# Reshaping a nanobody interface with RelE

RelE is the toxin of a bacterial toxin–antitoxin addiction module. The site considered here joined an exposed β-strand edge to a neighboring helical surface rich in basic side chains. The binder was a nanobody, numbered sequentially along its chain rather than by an antibody scheme.

Target sequence: MKYEIIITEPFGRKLKKLRKKYPNIKNDLSELLSDMESSGVSGVPIPGLYNKVFKIRAASSDMKRGKSGGYRVVCYADDKNCDIYLLTLYAKTKNENIPVRDIQAVLKELGLNIPDD

Starting nanobody: QVQLVESGGGSVQAGGSLRLSCAASGNSLSYYAVGWFRQAPGKEREGVAALISIFDDPYYADSVKGRFTVSLDNAKNTVYLQMNSLKPEDTALYYCAAVRDFRLGSSLAEERYDYWGQGTQVTVSA

All structures and outcomes were computed, so every change in binding is a prediction rather than a measurement.

In the starting model, CDR3 paired with the target strand at I5 and I7, while CDR1 and CDR2 covered the helical surface. Each mutant was made from, and compared with, the best design up to that point, called the current lead.

## The CDR3 strand and its flanks

With Y31→H/R103→Y/L104→E, predicted binding was greatly reduced. Binder Y31 had rested against target E9, G12, R13 and K16, R103 had formed salt bridges to target E4 and D83, and L104 had covered target I5 and I7. The mutant could not be placed reliably. Losing a positive charge beside acids and putting a carboxylate against isoleucines were both plausible costs.

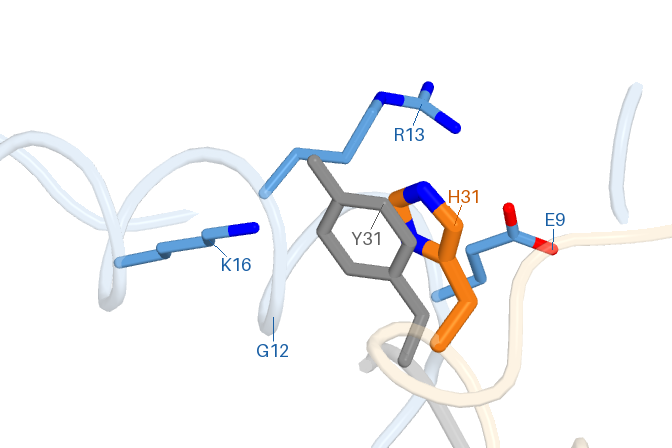
Y31→H laid onto the earlier pose near target E9, G12, R13 and K16, with the old side chain gray, the new one orange and target residues blue. In every panel, a dashed line is a polar contact in that particular model; only those that persist from model to model count as bonds in the text.

The replacements I54→M/L104→I were predicted to destabilize the complex. Binder I54 had contacted target G12 and L15, and L104 had lain along the strand. Both positions stayed hydrophobic, so shape may have mattered, although no dependable model emerged to show how.

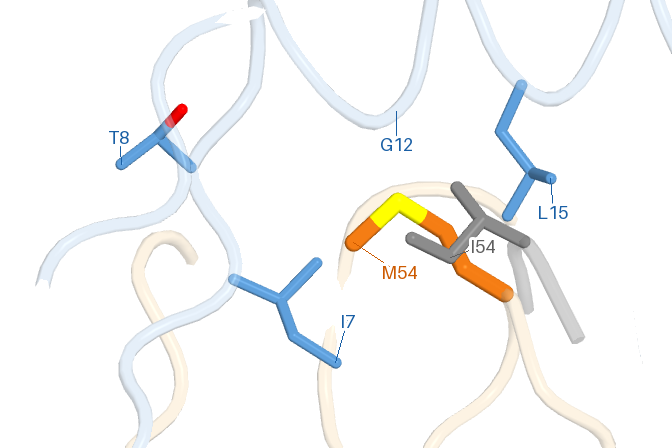
I54→M beside target I7, T8, G12 and L15.

Predicted binding fell sharply for F55→Q/D56→N/D101→Y/R103→Y. Binder F55 had touched target I7, L15 and K26, and D101 had hydrogen-bonded to the backbone of target E9, whereas D56 had no persistent partner. The salt bridges of R103 were also forfeited. With the pose uncertain, the loss could not be assigned to one replacement.

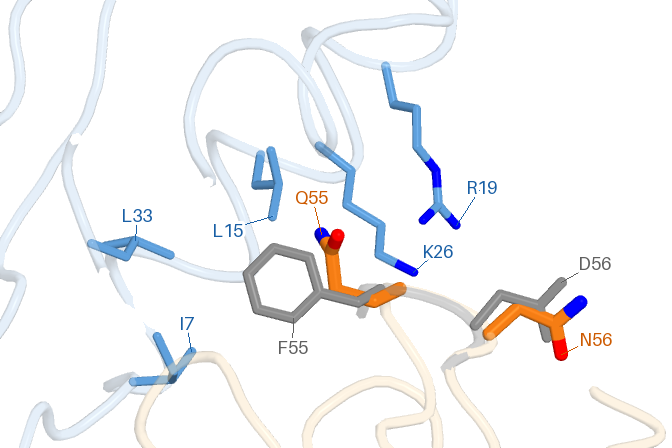
F55→Q/D56→N laid onto the earlier pose near target I7, L15, R19, K26 and L33.

For S30→L/R103→P/G105→S, predicted binding was reduced. Binder S30 had only grazed target K16, and G105 had made no lasting contact. The mutant's placement was unresolved, but proline was a reasonable suspect: it removed the charge at 103 and restricted the backbone between the strand-pairing residues F102 and L104.

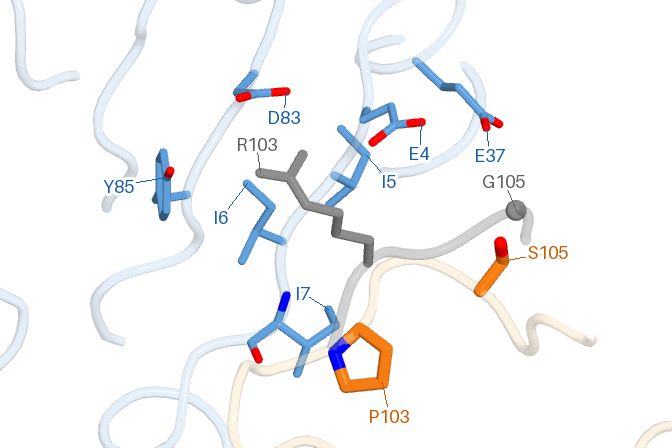
R103→P/G105→S laid onto the earlier pose near target E4, I5, I6, I7, E37 and D83.

The mutant R100→Y/F102→L/G105→S/R112→L was predicted to destabilize the complex strongly. Binder R100 and R112 had formed salt bridges to target E9 and E4, respectively, which neither new side chain could make. Leucine could in principle keep the backbone bond from position 102 to target I7, but no trustworthy pose was available to confirm it.

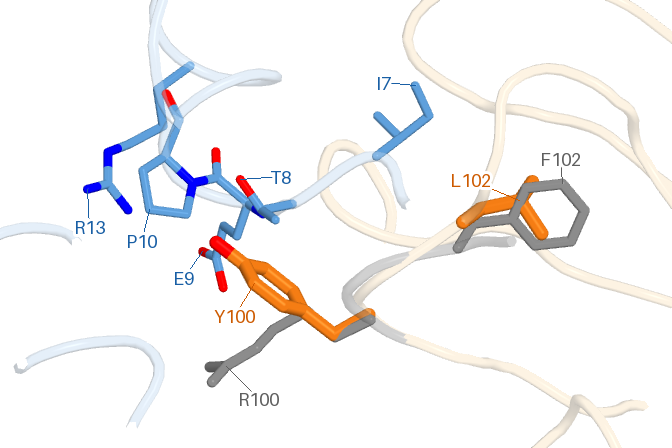
F102→L/R100→Y laid onto the earlier pose near target I7, T8, E9, P10 and R13.

R100→H/L104→F reduced predicted binding. Histidine is shorter than arginine and mostly neutral, making it a poorer partner for target E9, while phenylalanine may have been too bulky against target I5 and I7. The binding geometry remained uncertain.

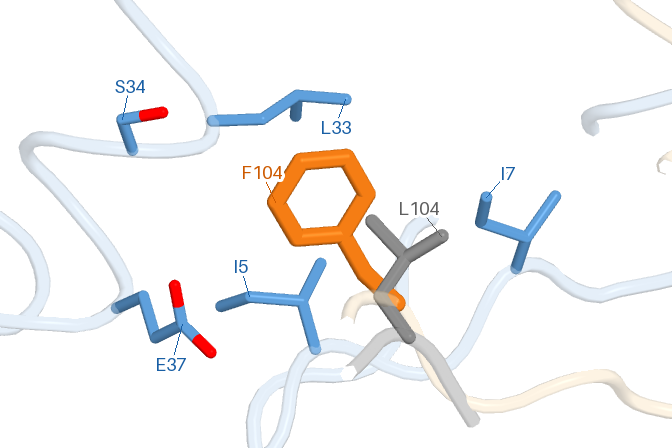
L104→F beside target I5, I7, L33, S34 and E37.

## Contacts around E9 and K26

The combination S28→T/Y31→F/A33→L/D57→K was predicted to destabilize the complex, and its orientation was poorly defined. Binder S28 and A33 had not engaged the target, and Y31 lost only its hydroxyl. Binder D57, however, had formed a salt bridge with target K26, so lysine probably turned attraction into repulsion.

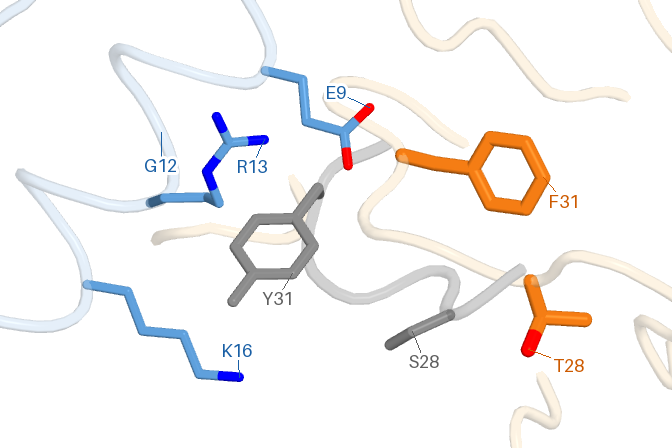
Y31→F/S28→T laid onto the earlier pose near target E9, G12, R13 and K16.

Predicted binding was also reduced by R100→S/D101→V. Both original residues had engaged target E9, R100 through its charge and D101 through a hydrogen bond to the backbone. Serine cannot form a salt bridge, and the valine side chain cannot hydrogen-bond. Either may have contributed, though the mutant gave no reliable structure.

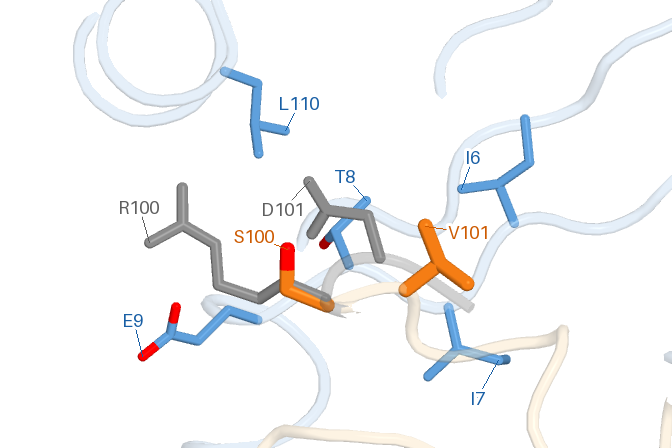
D101→V/R100→S laid onto the earlier pose near target I6, I7, T8, E9 and L110.

With F55→D/R100→H, predicted binding was essentially unchanged. The nanobody adopted a different pose, in which D55 formed salt bridges with target R19 and K26, and H100 lay against target I5 and I7 instead of E9. The new ion pairs may have offset the lost contacts. The starting design remained the current lead.

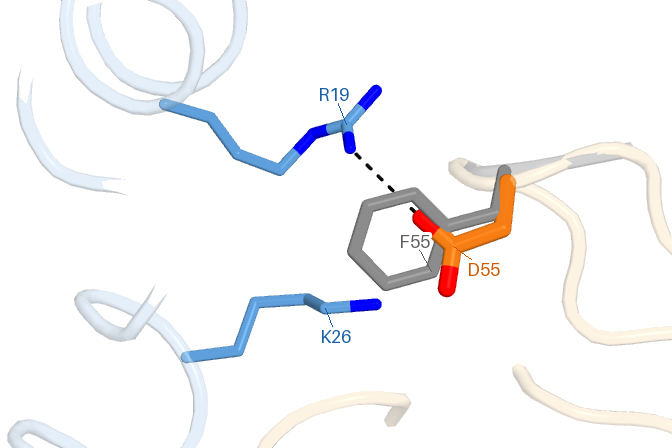
F55→D near target R19 and K26, with the old binder laid onto the new pose.

F55→I/R100→N/R112→Y lowered predicted binding and left the pose in doubt. Isoleucine kept position 55 nonpolar but changed its shape beside target I7 and L15. The other replacements removed the positive partners of target E9 and E4, with no evident compensation.

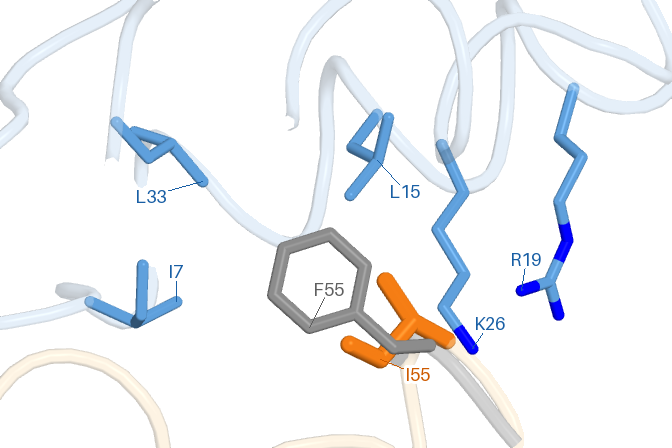
F55→I laid onto the earlier pose near target I7, L15, R19, K26 and L33.

## The T8 loop and the acidic patch

For D101→N/R112→K, predicted binding was improved. Binder N101 kept the contact with target T8 and the hydrogen bond to the E9 backbone, while K112 lost the salt bridge to target E4. The contacts alone did not explain the gain. One possibility was that asparagine preserved the shape of aspartate without placing a negative charge near E9. This mutant became the current lead.

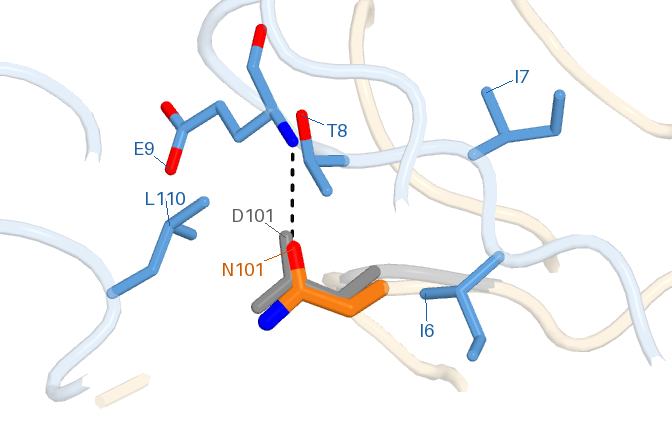
D101→N beside target I6, I7, T8, E9 and L110.

A large destabilization of the complex was predicted for F55→Y/R100→K/N101→Y/R103→A. Lysine retained the charge at 100, but alanine could neither bridge to target E4 and D83 nor reach across I6. Tyrosine added a hydroxyl near target L15 and K26, and at 101 it put a large ring where a small polar group had met T8. No convincing pose was found, and these effects could not be separated.

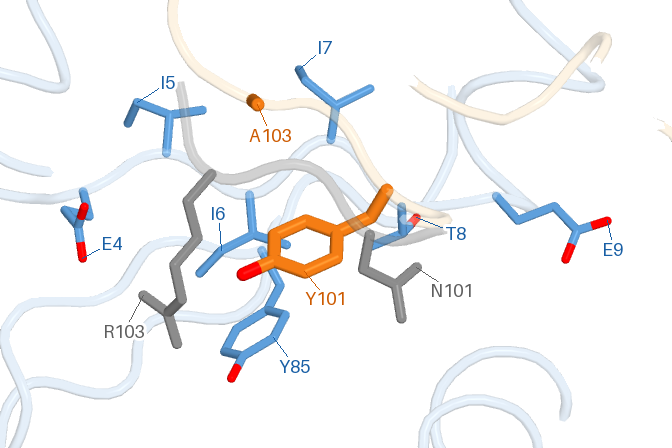
N101→Y/R103→A laid onto the earlier pose near target E4, I5, I6, I7, T8 and E9.

## The helical surface and CDR2

Y31→L/I54→V/K112→R was predicted to stabilize the complex. Binder L31 still covered target E9, G12 and R13, though not K16. V54 gave up a contact with target I7 but kept G12, L15 and its backbone hydrogen bond to R19. Restoring binder R112 recovered the salt bridge to target E4, a plausible but unisolated source of the gain. All three replacements were carried forward.

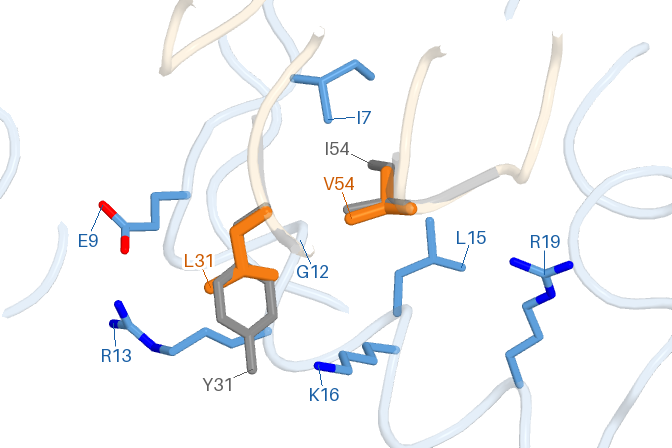
I54→V/Y31→L beside target I7, E9, G12, R13, L15, K16 and R19.

With V54→I/F55→L, predicted binding was reduced. Binder I54 contacted target L15 and K16 rather than G12 and L15, and kept its bond to R19. L55 only brushed target L15, K26 and L33, where phenylalanine had sat against I7, L15 and K26. Looser packing in this setting may have explained the loss.

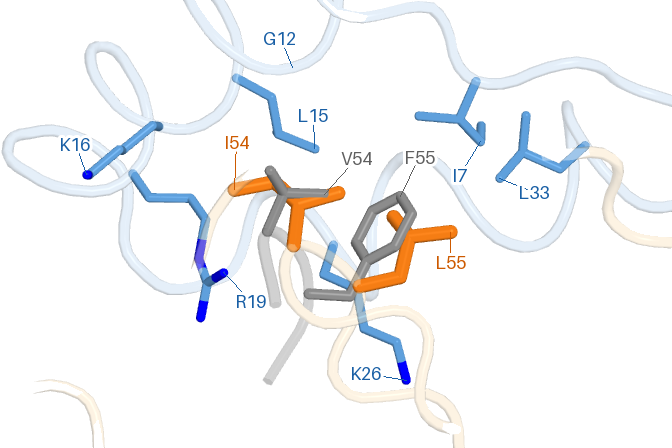
V54→I/F55→L beside target I7, G12, L15, K16, R19, K26 and L33.

The mutant V54→I/F55→L/D57→T/S107→V improved predicted binding and became the current lead. Binder I54 again met target L15 and K16, and L55 now made a backbone hydrogen bond to target K26. T57 gave up the salt bridge to K26, and V107 had no regular target contact.

Elsewhere, binder L31 reached target K16 and G105 gained a backbone hydrogen bond to target E4. Binder N101 lost touch with T8, and R103 and R112 lost their bridges to E4. Since V54→I/F55→L alone had been unfavorable, the reversal depended on D57→T, S107→V or both, perhaps through a change in how the loops were seated.

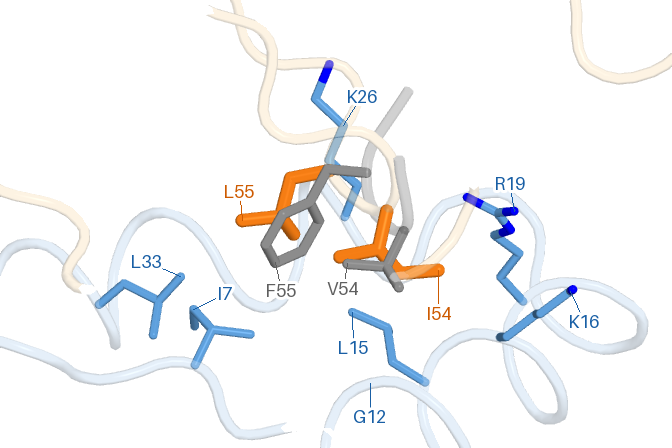
V54→I/F55→L, in the mutant also carrying D57→T/S107→V, beside target I7, G12, L15, K16, R19, K26 and L33.

A33→L/P58→T was predicted to stabilize the complex and was kept. Neither position engaged the target before or after. Nearby, however, binder S53 gained a backbone hydrogen bond to target R19, and D56 gained a salt bridge to R19 and contact with K26, while R100 lost its close packing against target E9. The effect was probably indirect: removing proline may have let CDR2 settle differently, or leucine may have supported it.

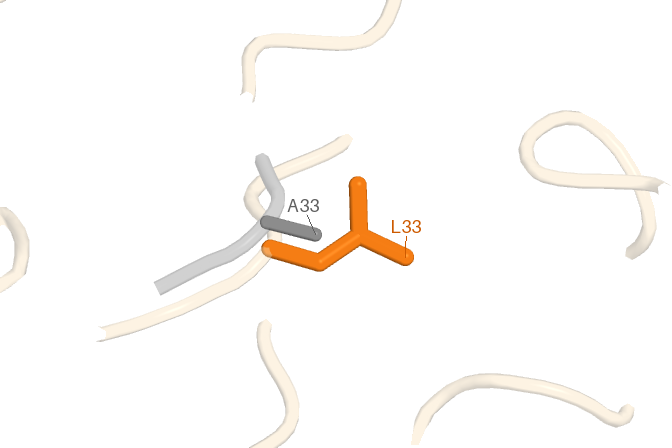
A33→L, with no target residue close enough to be drawn.

## The whole interface

This last mutant was the best overall, with greatly improved predicted binding relative to the start and a confidently modelled interface. It carried Y31→L/A33→L/F55→L/D57→T/P58→T/D101→N/S107→V, with I54 and R112 back to their original identities.

Final nanobody: QVQLVESGGGSVQAGGSLRLSCAASGNSLSLYLVGWFRQAPGKEREGVAALISILDTTYYADSVKGRFTVSLDNAKNTVYLQMNSLKPEDTALYYCAAVRNFRLGSVLAEERYDYWGQGTQVTVSA

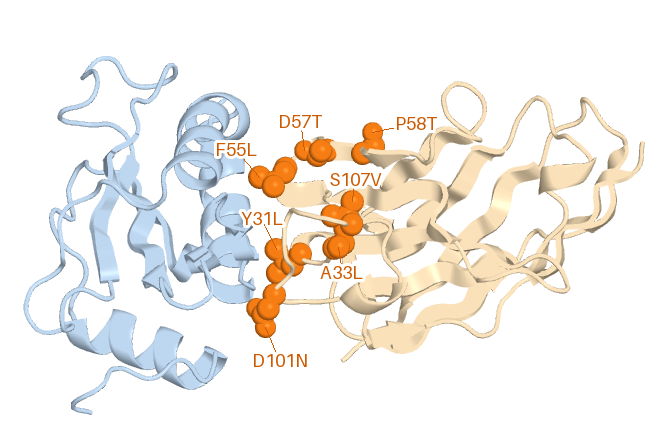
The final complex, with the target pale blue, the binder pale orange and side chains that differ from the start shown as orange spheres.

The predictions favored a CDR3 that paired with the target strand, with binder F102 and L104 making backbone bonds to I7 and I5 and covering their side chains, and G105 bonding to E4. Around this core they favored arginines: R100 for target E9, R103 for E4 and D83, and R112 for E4. Position 101 suited a small polar residue such as asparagine, able to bond to the E9 backbone.

On the helical surface, the favored binder side chains were mostly aliphatic: L31 against target G12, R13 and K16, I54 or V54 against L15, and, with suitable neighbors, L55 against I7. Binder S30 hydrogen-bonded to target K16, while D56 supplied a negative charge for R19 and K26 in the final model.

The predictions argued against replacing binder R103 or L104, removing the charge of R100, putting tyrosine or valine at 101, or facing target K26 with lysine. Each of these was tested only in combination, so the warnings apply most firmly to the mutants as a whole.